Target, an ASCH domain-containing protein from the Bacteroidota/Chlorobiota group: METLDFETNWNGGKLNMDCFTTFRLHNPKKYAVGNSLIISLKGTPIKEAIIMQIKKVKLSEVNEFMAHIDTGYNREEFAKIVKKMYKNIENIENQDFDFMLLKTTRKIPTLFEKD

Starting design, a 77-residue minibinder: MSVLRLFDPIPRLNPDTPIEEVRRVLERQLSEFGEDDEEQEAARELLEVWLTSSDIAEFLRRAKELYDKYKEEEAAQ

Modelled complex:
């Protein structure tokens, strides 16, 4: 089971939700509908999720609605974040990305759980 | 109730509602469905409407159309 790592809990805490999105460079071996992933926040596994849906898009095709549901940022800021994450990739605007919907399947207990 | 709960608050939102508020409602609704195949398909359809809409008014109109589709299907049973 592969791991999907997040540096931040975007959008006011999307990783706390049962269903949430993510936007990653296209990787059909790792990302396919029905695949399970370990979700890690800052290197700590927090839950497992299954991929429910994948939409293959280019960064140039991302609209305000995609940006907002994924990060809480507008399209312009979303593009800056993606370009920073993948700064070593030439012609990033024409690279394929996977916009994914995930559904939580199992929570991983932590040392401290809040109400 | 079936899939209709996925949509219920969305058709009532004002087209002037800030995108952040509409998004929060959508995220809550997307998280309410269980493992039922019909509920999961409805959630995927609703997300697709969001991802392919160009403004809030379009999203709300298309979400209502999807809601009305399921409402008619439920009434025909």
């Amino acid at each position: 089971m592969e791991t999907l790592d997040f540096e931040t809990n975007w959008n006011g805490g999307k990783l706390n939700m049962d269903c949430f999105t993510t936007f990653r460079l296209h990787n059909p071996k790792k990302y396919a509908v029905g695949n399970s992933l370990i979700i890690s926040l800052k290197g700590t596994p927090i839950k497992e999720a299954i991929i429910m849906q994948i939409k293959k898009v280019k960064l140039s095709e991302v609209n305000e609605f995609m940006a907002h549901i994924d990060t809480g940022y507008n399209r312009e800021e979303f593009a800056k974040i993606v370009k920073k994450m993948y700064k070593n990739i030439e012609n990033i605007e024409n690279q394929d990305f996977d916009f994914m919907l995930l559904k939580t399947t199992r929570k991983i207990p932590t040392l401290f759980e809040k109400d | 109730m079936s899939v209709l709960r996925l949509f219920d608050p969305i058709p009532r939102l004002n087209p002037d509602t800030p995108i952040e508020e509409v998004r929060r409602v959508l995220e809550r609704q997307l998280s309410e469905f269980g493992e039922d195949d019909e509920e999961q398909e409805a959630a995927r359809e609703l997300l697709e409407v969001w991802l392919t809409s160009s403004d809030i008014a379009e999203f709300l109109r298309r979400a209502k159309e999807l809601y009305d589709k399921y409402k008619e299907e439920e009434a025909a049973q």

The site spans a helical stretch of the target bearing F65, H68 and I69, and neighbouring strands bearing F99 and L101. The binder meets it mainly with helices 2 and 3. All structures and outcomes here are computed, and none has been confirmed by experiment.

The first design is L51F + I56V. Binder L51, in helix 3, rests on target F99, and I56, in helix 4, on target F65. The prediction: a far worse binder. No reliable complex emerges. The larger ring may crowd the site or valine may fall short, but the effects cannot be separated.

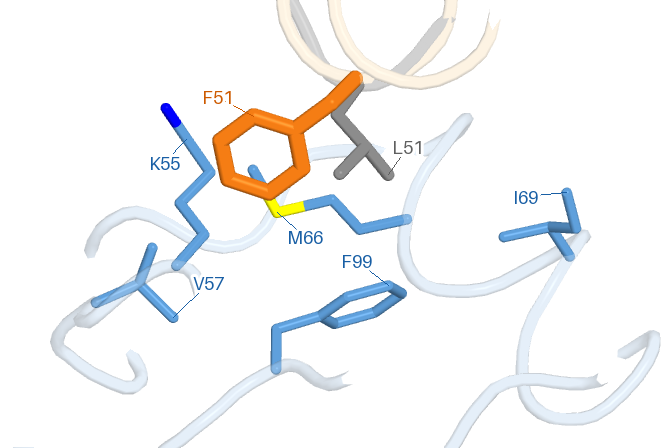
L51F overlaid on the earlier pose near target K55, M66 and F99, with the old side chain gray, the new orange and target residues blue. In every panel, a dashed line is a polar contact in that particular model; a bond that most other predictions lack is treated as absent in the text.

Binder L47, in helix 3, lies against target I69 and L101. Once L47→F is introduced, the predicted interaction strengthens. The ring leaves I69, keeps L101 and reaches target T21 and F99, while binder R44 gains a hydrogen bond to the backbone of target M52. Phenylalanine probably fills this largely nonpolar surface better. This design becomes the running best.

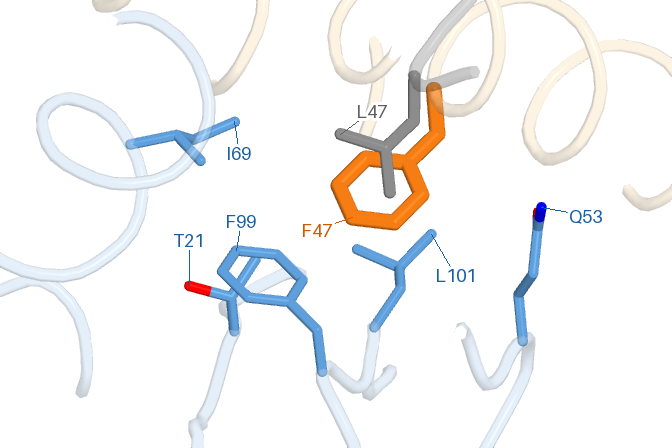
L47F among target T21, I69, F99 and L101.

Next is R23H + Q40N + W50R + L51N. Binder R23 hydrogen-bonds to target N11 and touches H68 and I69; Q40 meets target M52; W50 covers target F65 and I69; and L51 contacts target K55, M66 and F99. When you put these mutations in, predicted affinity falls steeply. The binder finds no dependable placement, plausibly because polar groups replace hydrophobic ones at 50 and 51, though no mutation is isolated.

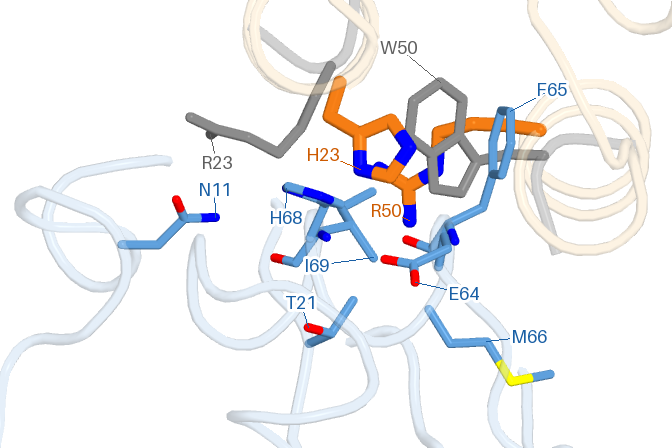
R23H and W50R overlaid on the earlier pose near target N11, F65, H68 and I69.

W50→L + L51→T shrinks those same helix 3 neighbours, removing the indole that hydrogen-bonds to the backbone of target F65. This design is predicted to bind far more loosely than the running best. Its position is uncertain, and either mutation could be responsible.

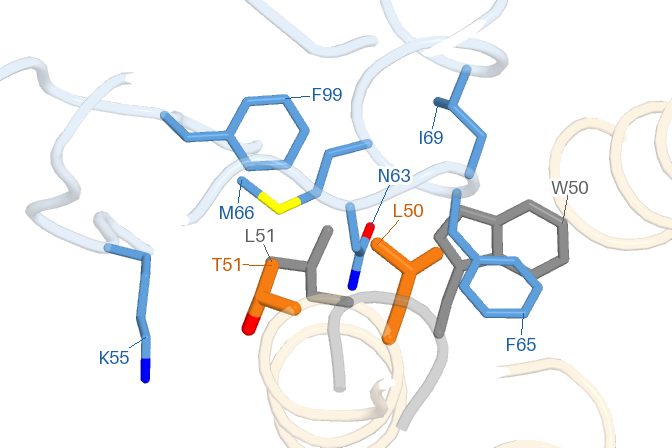
W50L and L51T near target F65, M66, I69 and F99.

Binder S53, in the loop after helix 3, grazes target N63 and F65. The S53→A variant loses predicted affinity. Alanine's backbone makes a hydrogen bond to N63, so the contacts do not explain the loss.

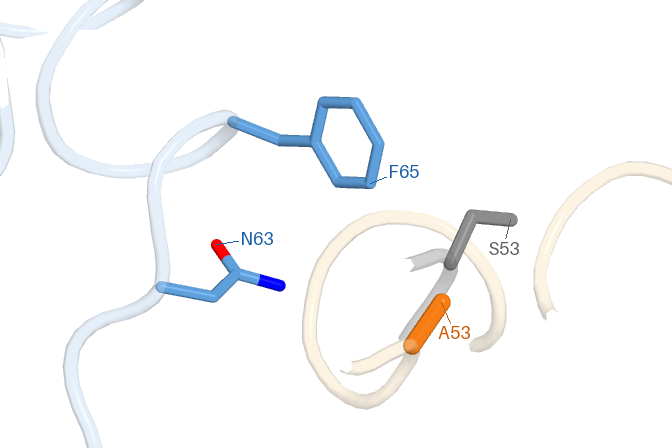
S53A beside target N63 and F65.

W50→L now comes alone, replacing the ring over target F65 and I69. In this variant, modelled recognition is far poorer than in the running best. No trustworthy arrangement appears. With the rest of the binder as it stands, tryptophan's bulk or hydrogen bond seems necessary.

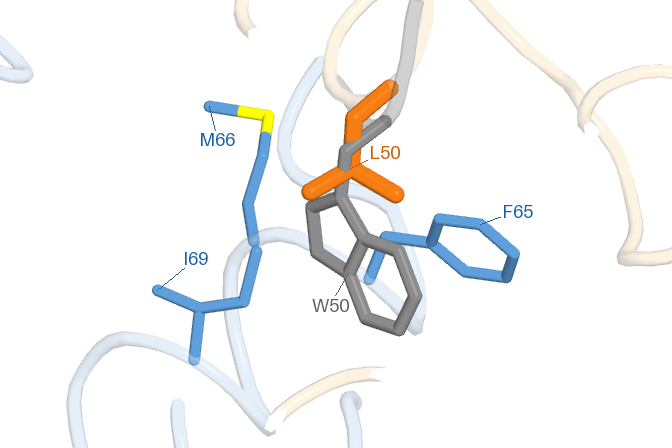
W50L near target F65, M66 and I69.

E20→M alters a helix 2 residue that only brushes target H68. The prediction: a much worse binder. Methionine just skims target N11. Some contacts form elsewhere, but binder S31 and F33 lose hydrogen bonds to target C19 and K103, and Q40 leaves target M52. This suggests that even a peripheral mutation can shift the whole binder.

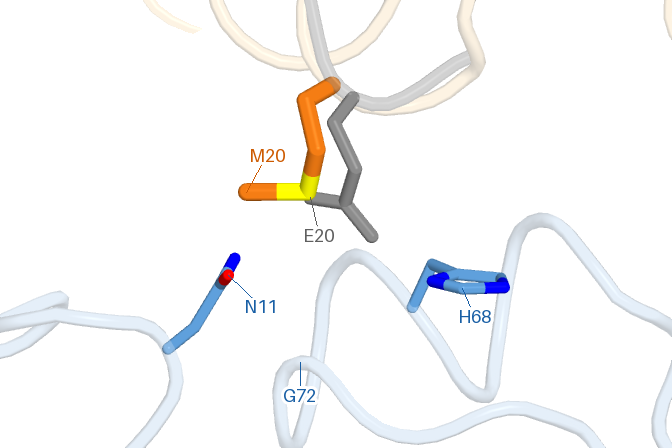
E20M near target N11 and H68.

The next design is R23I + S31D + F33M + W50L. Binder R23 bonds to target N11, S31 to the backbone of target C19, and the backbone of loop residue F33 to target K103; W50 covers target F65 and I69. Once these are introduced, the predicted interaction strengthens, giving a new running best.

Binder I23 lies against target F65, H68 and I69. D31 meets target M17 and bonds to the backbone of D18, despite their like charges. M33 reaches target M52, and L50 touches F65 while its backbone bonds to target N63. Isoleucine may supply nonpolar cover lost with tryptophan, which would explain why L50 is now tolerated, but credit belongs to the set.

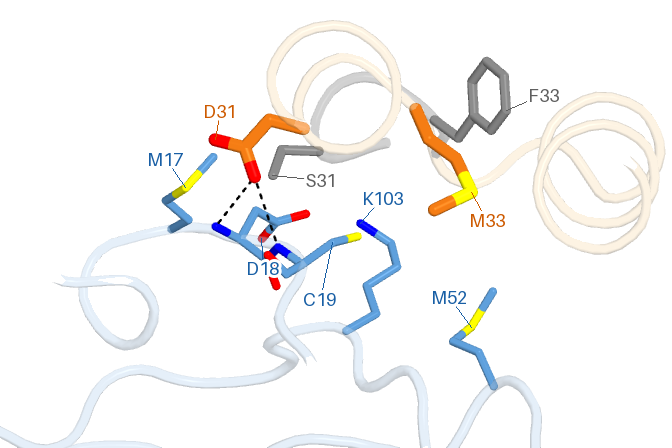
S31D and F33M near target M17, D18, M52 and K103.

D31Y + R44F + E48Q + T52D follows. Binder D31 and R44 bond to the target backbone at D18 and M52 respectively, E48 forms a salt bridge with target K55, and T52 grazes K55 and N63. With these mutations, predicted affinity falls sharply. Y31 and F44 keep nonpolar contact but lose the hydrogen bonds, and D52 takes over the salt bridge. The lost bonds may outweigh that replacement.

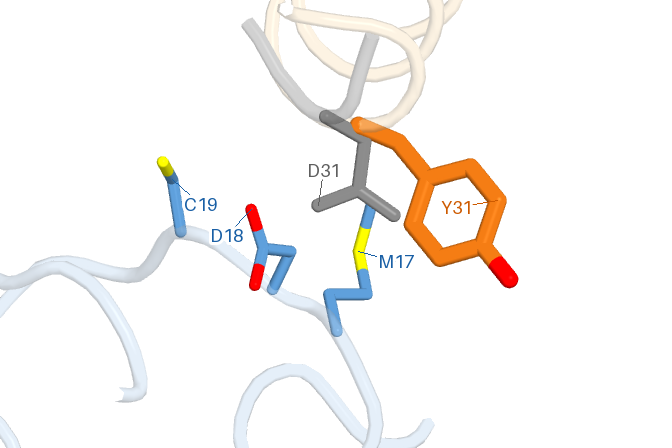
D31Y beside target M17, D18 and C19.

I23→L + R44→Y changes the binder residue against target F65, H68 and I69, and the arginine bonded to target M52 and Q53. This design is expected to bind much more loosely. L23 misses I69, and Y44 touches target M52 and L101 without hydrogen bonding. Either loss could matter.

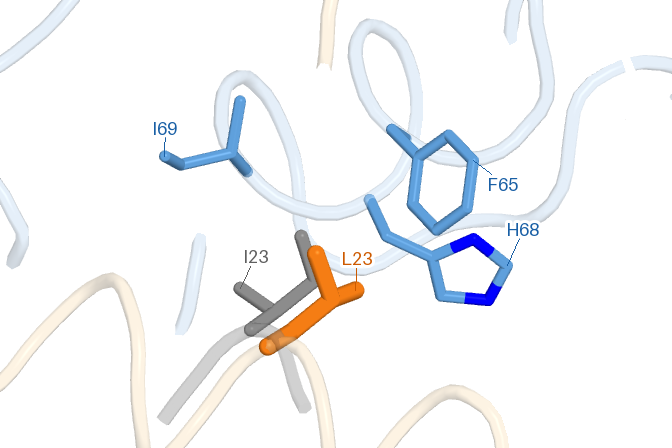
I23L beside target F65, H68 and I69.

Binder L30 lightly meets target C19 and L101, D31 and M33 engage target D18 and M52 respectively, and the S53 backbone bonds to target N63. The L30S + D31E + M33Y + S53V variant loses much of its predicted affinity. Without a credible complex, the cause remains open.

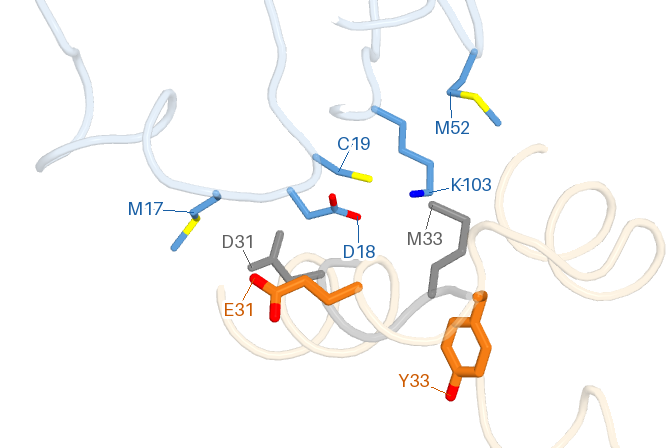
D31E and M33Y near target M17, D18, M52 and K103.

Binder L51 contacts target K55, M66 and F99, and its backbone bonds to N63. In the L51→T variant, predicted recognition is about equal to that of the running best. Threonine retains all these contacts, with small gains and losses elsewhere, so a smaller side chain apparently suffices. Leucine stays.

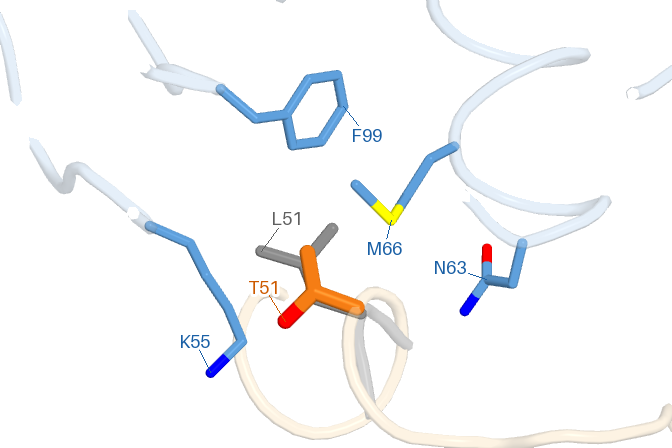
L51T among target K55, N63, M66 and F99.

L51→F enlarges that same residue against target K55, M66 and F99. The prediction: a far worse binder. The ring keeps those partners and adds target Q53, so lost contact is not the explanation. Given threonine's result and the first design, limited room is a reasonable inference.

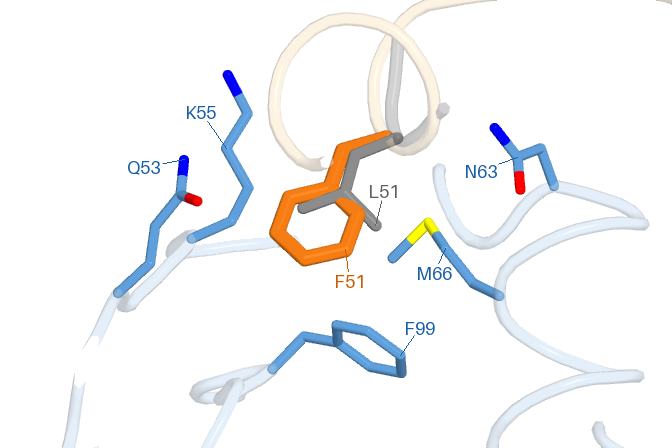
L51F among target Q53, K55, M66 and F99.

Binder E27, in helix 2, bonds to target N11 and touches M17 and I69, while the S53 backbone bonds to target N63. Once E27→Q + S53→A is introduced, the predicted interaction strengthens, and this becomes the running best. Q27 bonds to the backbone of target C19, and A53 adds contact with target F65. Binder D31 no longer presses its charge against target D18, although binder E48 loses its salt bridge. Glutamine can donate a hydrogen bond where glutamate cannot, which may help. S53→A alone did harm earlier, but in a different background, so neither mutation can claim the gain.

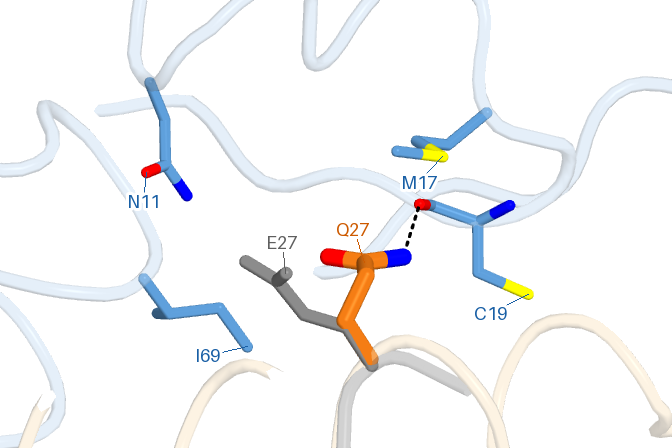
E27Q near target N11, M17, C19 and I69.

Next comes E35A + Q40R + L50N + D55E. Binder loop residues E35 and D55 skim target K103 and F65 respectively, Q40 meets target M52, and L50 lies against target F65, M66 and I69. When you put these in, predicted affinity drops heavily. No convincing complex forms. Asparagine on a hydrophobic patch is a plausible, though unisolated, cause.

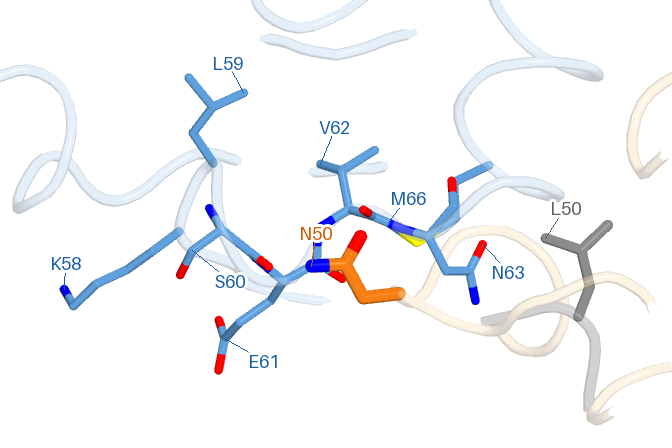
L50N overlaid on the earlier pose near target V62, N63 and M66.

Binder D31 touches target M17 and D18 and bonds to the backbone of D18 and C19. With D31→L, the design is predicted to bind far more loosely. Leucine keeps the touch but cannot make those bonds, and binder Q27, L30 and M33 also lose contacts. The aspartate probably anchors this end of helix 2.

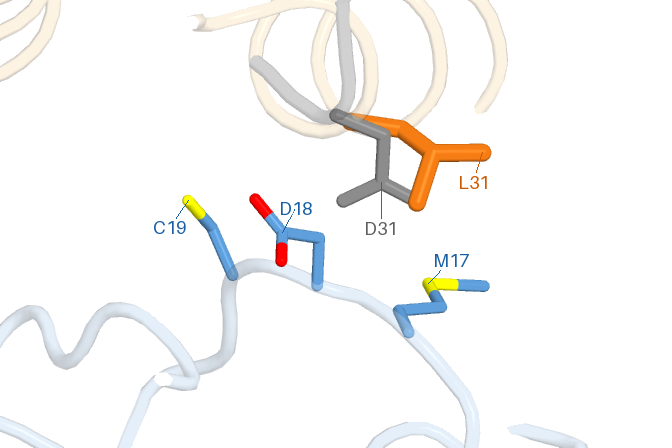
D31L beside target M17, D18 and C19.

The best design overall carries R23I + E27Q + S31D + F33M + L47F + W50L + S53A. It is predicted to bind far better than the start, with a confidently modelled interface.

Final design: MSVLRLFDPIPRLNPDTPIEEVIRVLQRQLDEMGEDDEEQEAARELFEVLLTASDIAEFLRRAKELYDKYKEEEAAQ

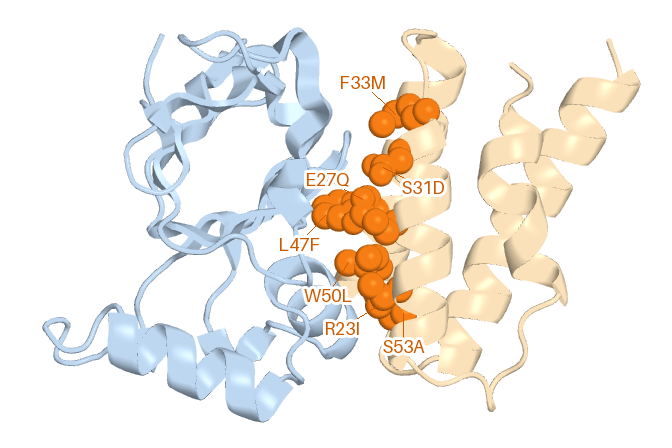
The final complex, with the target pale blue, the binder pale orange and side chains differing from the start as orange spheres.

For this target, the predictions favor a hydrophobic centre with polar anchors at its edges. Binder I19, I23, L50, A53, I56 and F59 surround target F65, while an aromatic ring at binder position 47 spans target T21, F99 and L101. Position 51 takes a modest side chain, leucine or threonine. At the edges, binder Q27 and D31 hydrogen-bond to the target backbone around D18 and C19, and binder R44 to the backbone of target M52.

The predictions disfavor phenylalanine at 51, methionine at 20 and leucine at 31. Less certainly, since they came with other mutations, they disfavor polar residues at 50 and aromatics at 44. Leucine at 50 is favored only with accompanying changes, so tryptophan should not be shrunk on its own.